# Antibody replacements against a nitrite reductase subunit

Our target was the small subunit of a bacterial NAD(P)H nitrite reductase: MTTKILIGSLDQIPKGEARNFMVRDREIAVYHTHAGEVYATQPGCPHKMGPLADGLIGGATILCPLHDRLFDLRTGQNLSGDCTDIQIYPVSLTEDGRIAMELEPAT

We started from this antibody Fv, its heavy (HC) and light (LC) chains each numbered sequentially: VH: EVQLQQSGAELVRPGALVKLSCKASGFSIPDYFMHWVKQRPEQGLEWIGWILSRYDVTIYDPRFRGKASITADTSSNTAYLQLSSLTSEDAAVYYCATPKIGSKIPLEYWGQGTTLTVSA VL: DIQMTQSPSSLFASLGGKVTITCKASQDIDGYLAWFQHKPGKGPRLLIHYTNTLAPGIPSRFSGSGSGRDYSFSISNLEPEDIATYYCLQYDDGKTFGGGTKLEIK

The two are predicted to dock like this:
Amino acid sequence: MTTKILIGSLDQIPKGEARNFMVRDREIAVYHTHAGEVYATQPGCPHKMGPLADGLIGGATILCPLHDRLFDLRTGQNLSGDCTDIQIYPVSLTEDGRIAMELEPAT
Amino acid sequence: EVQLQQSGAELVRPGALVKLSCKASGFSIPDYFMHWVKQRPEQGLEWIGWILSRYDVTIYDPRFRGKASITADTSSNTAYLQLSSLTSEDAAVYYCATPKIGSKIPLEYWGQGTTLTVSA
Amino acid sequence: DIQMTQSPSSLFASLGGKVTITCKASQDIDGYLAWFQHKPGKGPRLLIHYTNTLAPGIPSRFSGSGSGRDYSFSISNLEPEDIATYYCLQYDDGKTFGGGTKLEIK
């Protein structure tokens, strides 16, 4: 069973930008693409903790601002082949434009 | 079989613009990072940048911003390097090179190079 | 940007011998270091990536080692086909080639 919590409103994030949100004491980077899609990942690049939310969004990708590590926002795959993949957090939009994040269920 | 076939040698005048090509066969360009590298005898090899056309991302080394423009044409399966405001410093051999998306192997496949000469 | 100092700039060796080439980075590059062979009229050929991983089809007489800022490349059992210029490449932050080492075999 998946629990969803509201983490913010999409209008807090202009298209082509990203913001960090606190979700149960965990920092999450949330991305609003030019196509209107929403994705969420860990906040730091695995390479040297570059702040992913400050990077360049291209399509459904994020380019780390420090060392140009490129990641697929759908899968977390490192596309540039130069570090480990990133953690993805499933998110969705509610009908009223809120961002809902799926949490792993407690057993 | 992965192959990169580059355009032939170019002789151009200072201040002109040139567009070099790199045609791929054995793979589809959107699935690969298409890199460009400059070679001069005294400077060795210099990385210019790459394009990843599947995601519409292009990156340049700061030394080549304003000089180089990297593009790709999926229909002809060809990557391009455009060099503007040519000077004698731009005379070099230019290579295209790739890794596949997700590959840990940098610059695995290379073209044969294109010689650019800038006449005085 | 990261500067790469490659040594020596040229060297002579005998068939069947061994040579070692070094590259020093201006900062820690965390093993993101590759080695290329370059012969006139052709594109460079990748030999080794991530410090010591042989590229596909590269014989084991080519080897690499190192960490941090200091990296080495060796060729054992030298063959005539090994006459070339060799380059290191750092790919931790951007991409920077070393100055190259021209290998001659007598």

All structures and binding changes here were computational predictions, and none was checked by experiment.

## Round 1: HC P99K + HC G102A

The calculation favored this pair in CDR-H3 over the starting design. HC Pro99 had made no lasting contact, whereas the long lysine reached the backbone of target Ser80 with a hydrogen bond. HC Ala102 kept glycine's backbone bond to target Leu79. The new bond may have helped, as may alanine's lower flexibility, and both replacements entered the running best.

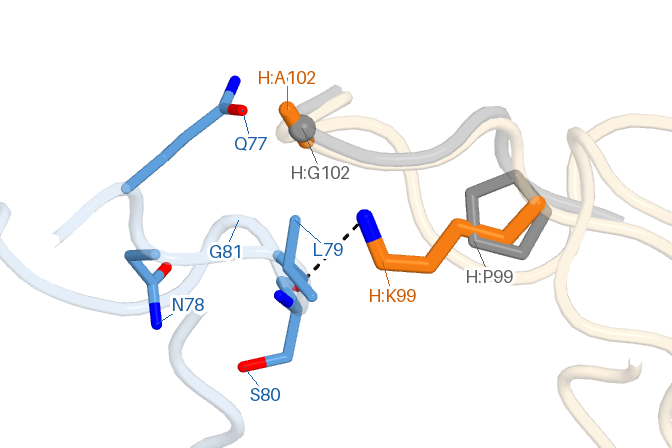
HC P99K + HC G102A beside target Leu79 and Ser80, with old side chains gray, new ones orange and target residues blue. Throughout, dashed lines are the polar contacts of just the one model drawn; the description keeps to bonds found in a majority of the models.

## Round 2: HC I59Y + LC D93L

These replacements were favored too, and both were carried forward. In CDR-H2, HC Ile59 had rested on target Leu63, and the larger tyrosine covered target Asp68 as well. In CDR-L3, LC Leu93 kept aspartate's contact with target His67 and also reached that same Asp68. Broader packing was a plausible reason, though we could not yet divide the credit.

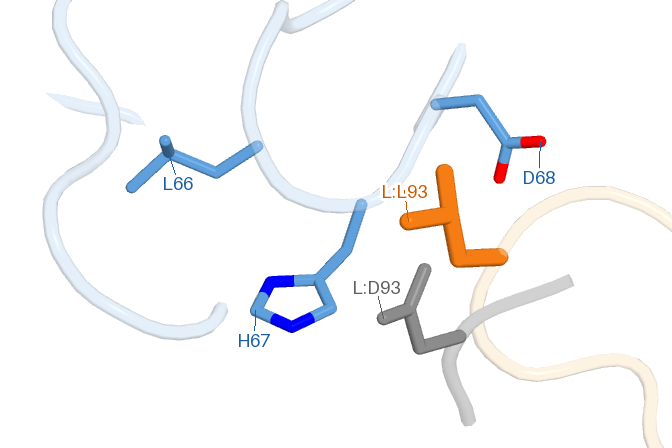
LC D93L with target Leu66, His67 and Asp68.

## Round 3: HC L52I + HC Y55T

This CDR-H2 pair was strongly disfavored, leaving no reliable model of the complex. HC Leu52 had only grazed target Leu70 and Leu79. HC Tyr55, however, had lain against target Thr61, Asp72 and Leu79 and hydrogen-bonded to that aspartate. Threonine has a hydroxyl but little reach, so we suspected the lost ring, without clearing the isoleucine.

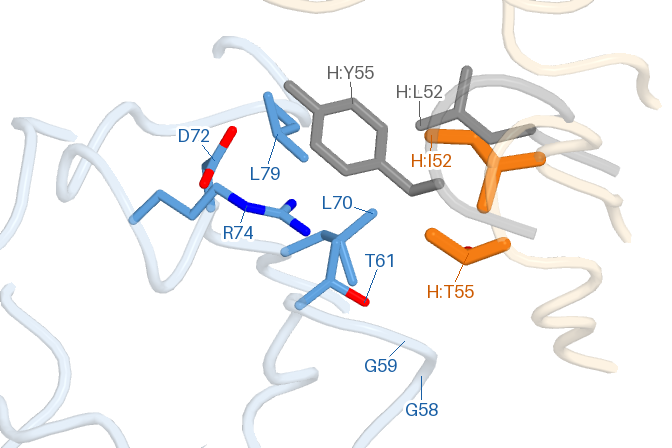
HC L52I + HC Y55T near target Thr61, Leu70, Asp72 and Leu79.

## Round 4: HC W50L + LC L93K

The calculation disfavored this combination. HC Trp50 in CDR-H2 had brushed target Leu63 and Leu70, and the smaller leucine held no steady contact. LC Lys93 stayed on target His67 but left target Asp68, forming no salt bridge despite their opposite charges. Either replacement could have been responsible.

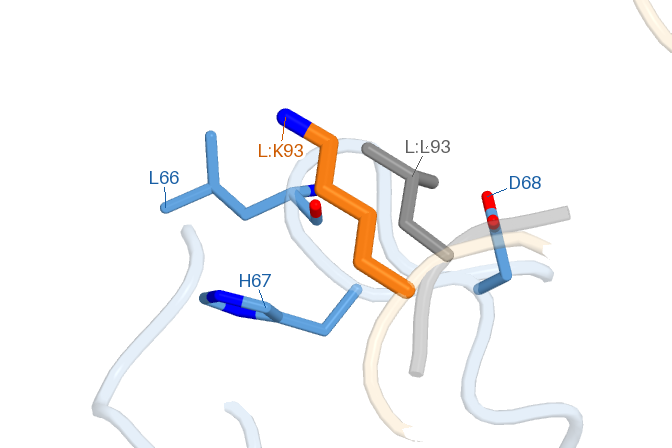
LC L93K alongside target Leu66, His67 and Asp68.

## Round 5: LC D92Y + LC G94L

Here in CDR-L3, the result was again disfavored. LC Tyr92 settled against target His47 and His67, hydrogen-bonding to the latter, but lost aspartate's salt bridge to target Arg69. The backbone bonds from LC positions 92 and 94 to target Arg69 and Asp68 survived. Perhaps the new packing could not replace the charge pair, or leucine fitted the loop poorly.

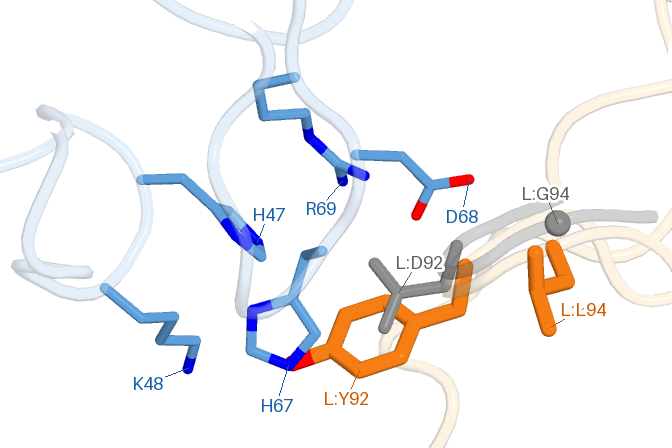
LC D92Y + LC G94L near target His47, His67, Asp68 and Arg69.

## Round 6: LC G94A

This replacement was neither favored nor disfavored, so glycine stayed. LC Ala94 preserved the backbone bond to target Asp68, which also gained a hydrogen bond from HC Tyr59. A contact made through the backbone apparently left room for a methyl group.

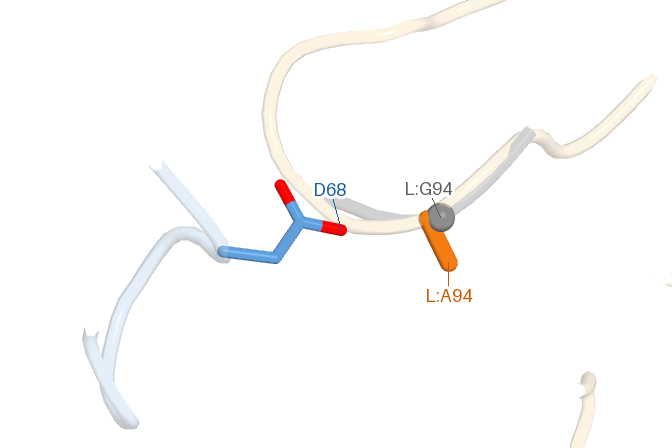
LC G94A next to target Asp68.

## Round 7: LC D92Q

Glutamine was disfavored by the calculation. It retained the backbone bond to target Arg69, added contact with target His67, and exchanged the salt bridge for an ordinary hydrogen bond to the arginine. With glutamine here and tyrosine earlier, we inferred that LC position 92 benefited from a negative charge.

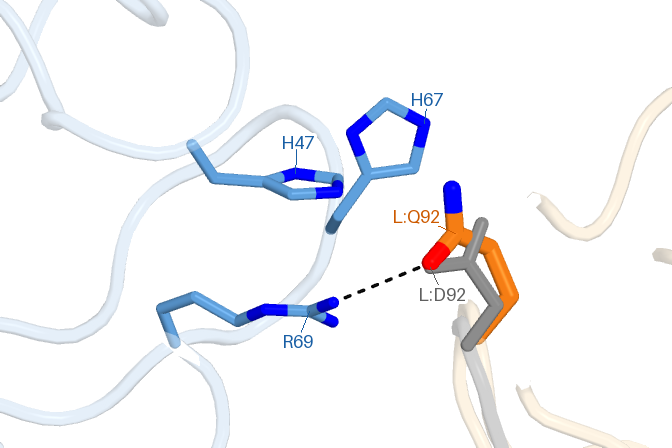
LC D92Q with target His47, His67 and Arg69.

## Round 8: LC L93V

The calculation came out against valine. LC Leu93 had touched both target His67 and Asp68, while the shorter side chain reached only the histidine. That difference need not have been the cause, since valine also branches close to the backbone and might have suited this loop less well.

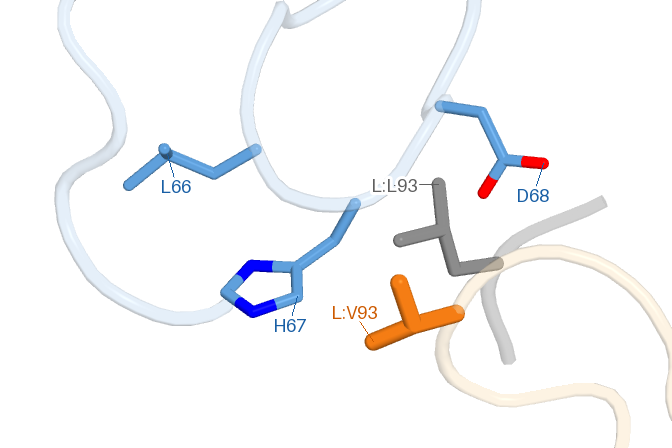
LC L93V beside target Leu66, His67 and Asp68.

## Round 9: HC D56P

Proline was favored and joined the running best. HC Asp56 in CDR-H2 had scarcely met target Gly59. HC Pro56 formed a backbone hydrogen bond with it, and neighboring HC Tyr55 now packed against that glycine too. Because proline restricts the backbone, it may have held the loop in a shape that matched the target.

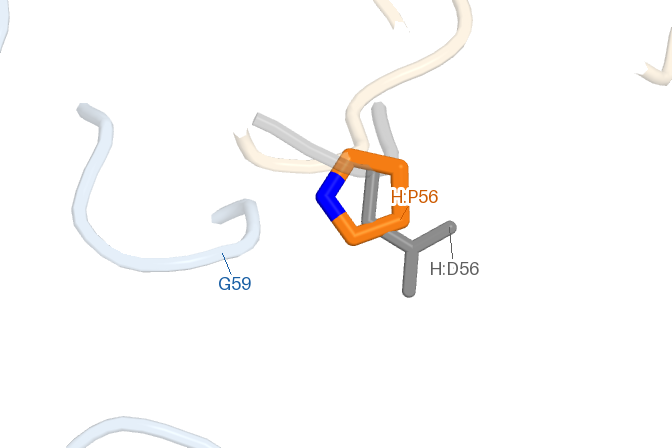
HC D56P next to target Gly59.

## Round 10: HC F33L

The calculation strongly disfavored this CDR-H1 replacement. HC Phe33 had spanned target Leu70, Leu79 and Ser80, but leucine only skimmed the second of these. HC Tyr55 and HC Pro56 also lost their hold on target Gly59. Being hydrophobic was apparently insufficient, and the patch seemed to need a broad, flat ring.

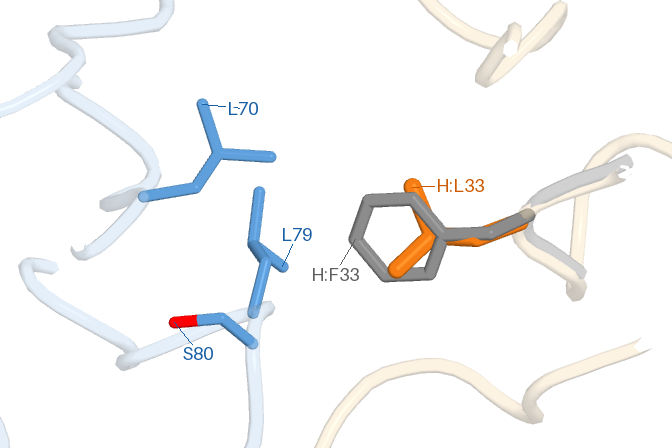
HC F33L facing target Leu70, Leu79 and Ser80.

## Round 11: HC Y55R

Arginine was heavily disfavored, and the antibody could no longer be placed with confidence. On paper, it might have paired with target Asp72. But HC Tyr55 had both bonded to that residue and packed against target Gly59, Thr61 and Leu79, a combination a flexible, charged side chain probably could not reproduce.

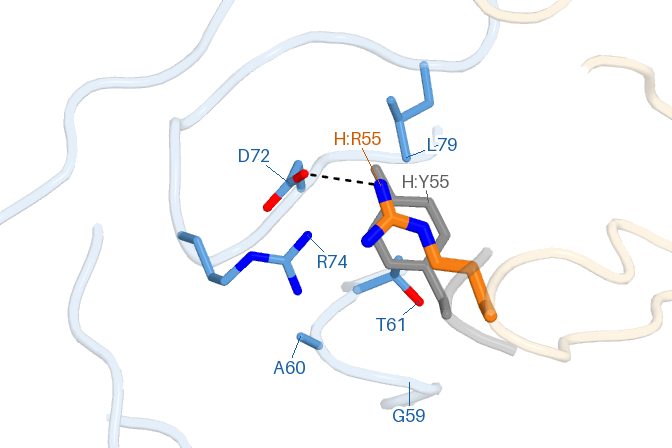
HC Y55R among target Gly59, Thr61, Asp72 and Leu79.

## Round 12: LC T51S

The calculation was indifferent to this replacement, and threonine remained. Neither side chain at this CDR-L2 position made a stable contact with the target, so removing a methyl group presumably had little to disturb.

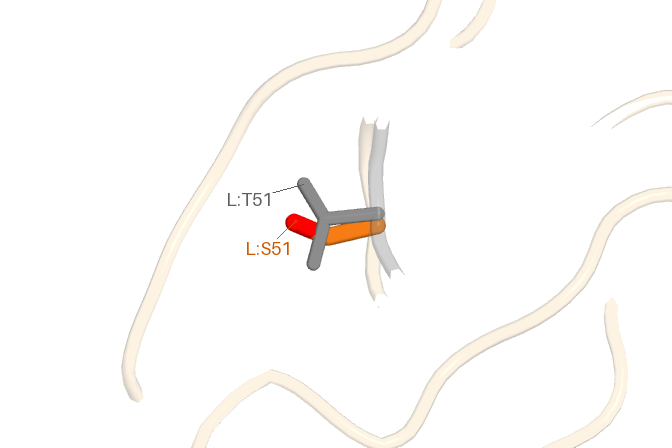
LC T51S, with no target residue close enough to be drawn.

## Round 13: HC Y55A + LC Y32I

This pair was disfavored by a wide margin. HC Ala55 made a backbone bond to target Gly59 but gave up tyrosine's packing and its bond to target Asp72. In CDR-L1, LC Tyr32 had packed on target Asp82 and bonded to its backbone, whereas isoleucine merely grazed target His47 and Arg69.

Nearby contacts shifted too, with HC Trp50 moving from target Leu70 to Leu63 and Asp68. With two rings gone together, we could not weigh LC Tyr32 separately.

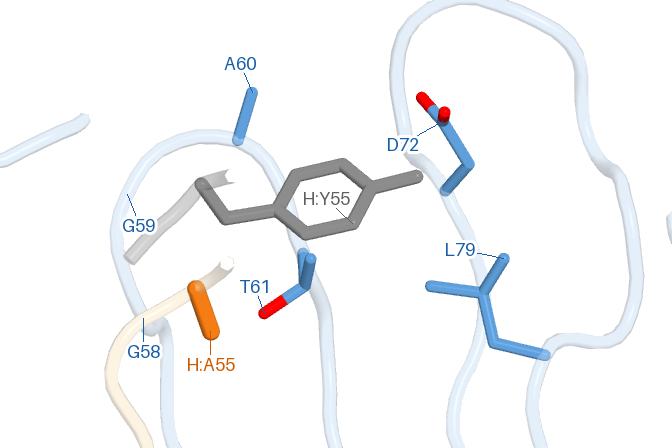
HC Y55A near target Gly59, Thr61, Asp72 and Leu79.

## Round 14: HC L52W + LC Q27P

The calculation strongly disfavored these replacements and found no dependable binding arrangement. The original contacts had been faint: HC Leu52 with target Leu70 and Leu79, and LC Gln27 in CDR-L1 with target His67. Their loss hardly explained the result. Tryptophan may have crowded the interface, or proline may have distorted its loop.

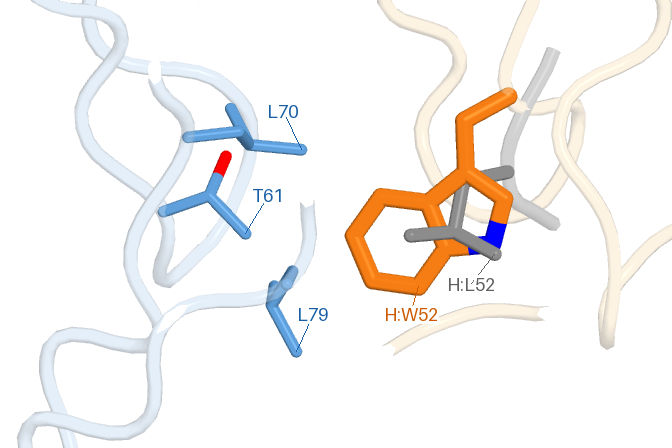
HC L52W with target Thr61, Leu70 and Leu79.

## Round 15: HC S28T + HC K104P

Neither a gain nor a loss emerged from the calculation, and the pair was set aside. HC position 28 in CDR-H1 had no steady contact with either side chain. In CDR-H3, HC Pro104 touched target Gly81 as lightly as lysine had. Both sites appeared peripheral.

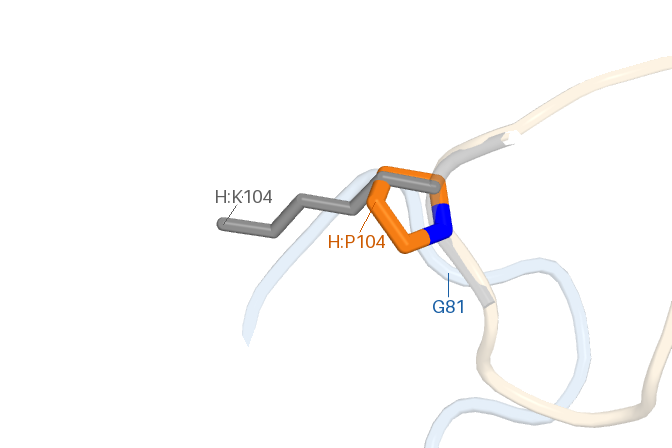
HC S28T + HC K104P, showing position 104 beside target Gly81.

## Round 16: HC F33V + HC S103Q

This combination was sharply disfavored and yielded no trustworthy complex. HC Ser103 in CDR-H3 had only brushed target Ser80 and Gly81, while HC Phe33 had covered target Leu70, Leu79 and Ser80. Since leucine alone had been costly at HC position 33, the still smaller valine was the likelier cause, though glutamine may have contributed.

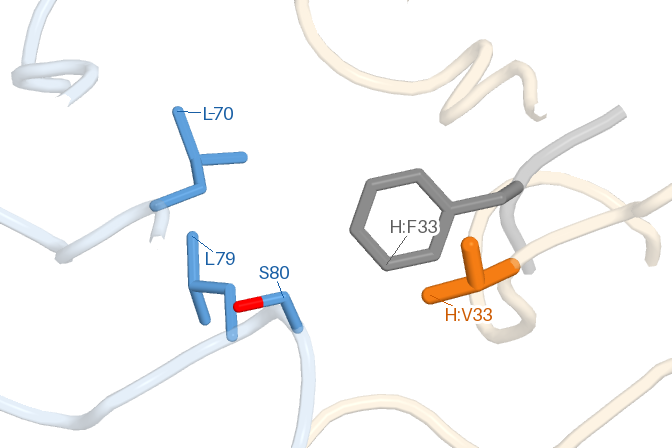
HC F33V facing target Leu70, Leu79 and Ser80.

## Round 17: HC P56D + HC A102G

Restoring these two starting residues was disfavored. HC Gly102 kept the backbone bond to target Leu79, but HC Asp56 lost the one to target Gly59. HC Tyr55 traded its packing on that glycine for a backbone bond, while HC Trp50 and HC Val57 left target Leu70 and Gly58, respectively. This agreed with proline's earlier benefit and left alanine's own value unresolved.

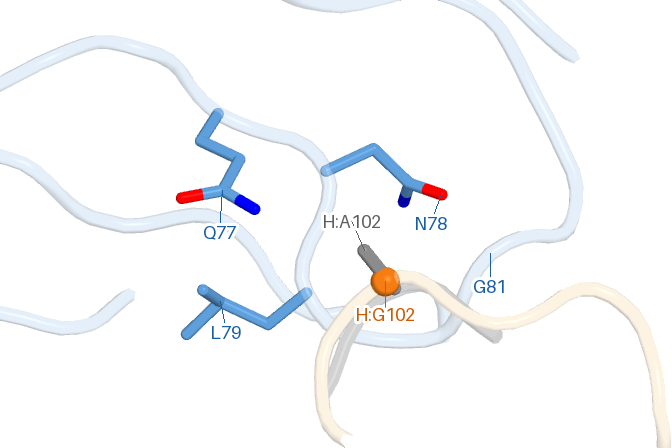
HC A102G near target Gln77, Asn78, Leu79 and Gly81.

## Round 18: LC L93D

The calculation had no clear preference here, so leucine stayed. LC Asp93 kept contact with target His67 but stopped packing on target Asp68, whose like charge lay close by. HC Tyr59 meanwhile gained contact with target Leu56.

Losing that Asp68 packing was therefore tolerable, and the contacts left valine's penalty unexplained. The result also suggested that HC I59Y had supplied much of the gain in round 2.

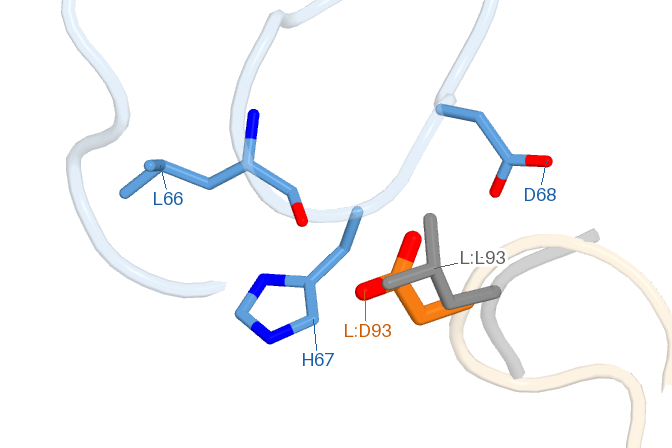
LC L93D alongside target Leu66, His67 and Asp68.

## What this target wanted from a binder

The overall best came from round 9 and carried HC D56P + HC I59Y + HC P99K + HC G102A + LC D93L. The calculation strongly favored it over the start and modelled its interface confidently.

Its sequence was: VH: EVQLQQSGAELVRPGALVKLSCKASGFSIPDYFMHWVKQRPEQGLEWIGWILSRYPVTYYDPRFRGKASITADTSSNTAYLQLSSLTSEDAAVYYCATKKIASKIPLEYWGQGTTLTVSA VL: DIQMTQSPSSLFASLGGKVTITCKASQDIDGYLAWFQHKPGKGPRLLIHYTNTLAPGIPSRFSGSGSGRDYSFSISNLEPEDIATYYCLQYDLGKTFGGGTKLEIK

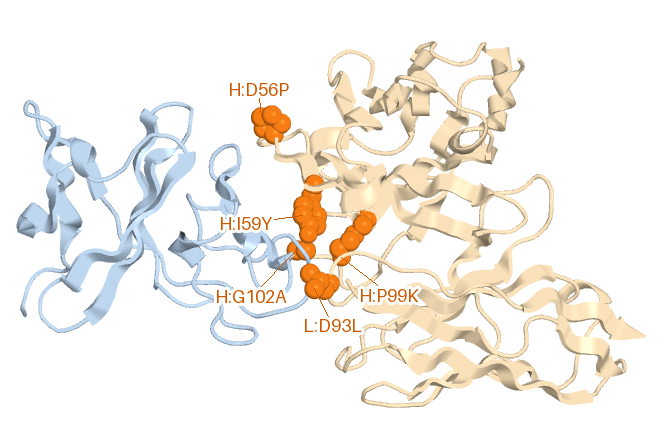
The whole final complex, with the target pale blue, the binder pale orange and side chains that differ from the start as orange spheres.

The predictions most clearly favored two aromatic anchors: HC Phe33 over target Leu70, Leu79 and Ser80, and HC Tyr55 over target Thr61 and Leu79, with a hydrogen bond to target Asp72. They also favored a negative charge at LC position 92, opposite target Arg69, and a rigid HC Pro56 beside target Gly59.

Other preferences rested on paired replacements and were less certain. These were the broad HC Tyr59 over target Leu63 and Asp68, the long HC Lys99 reaching the backbone of target Ser80, and keeping HC Trp50, HC Leu52 and LC Tyr32. HC position 102 and LC position 94 bonded through the backbone with either glycine or alanine. LC position 93 accepted leucine or aspartate.

The predictions argued against valine at LC position 93 and against neutralizing LC Asp92. Above all, they disfavored exchanging either aromatic anchor for a smaller or charged side chain.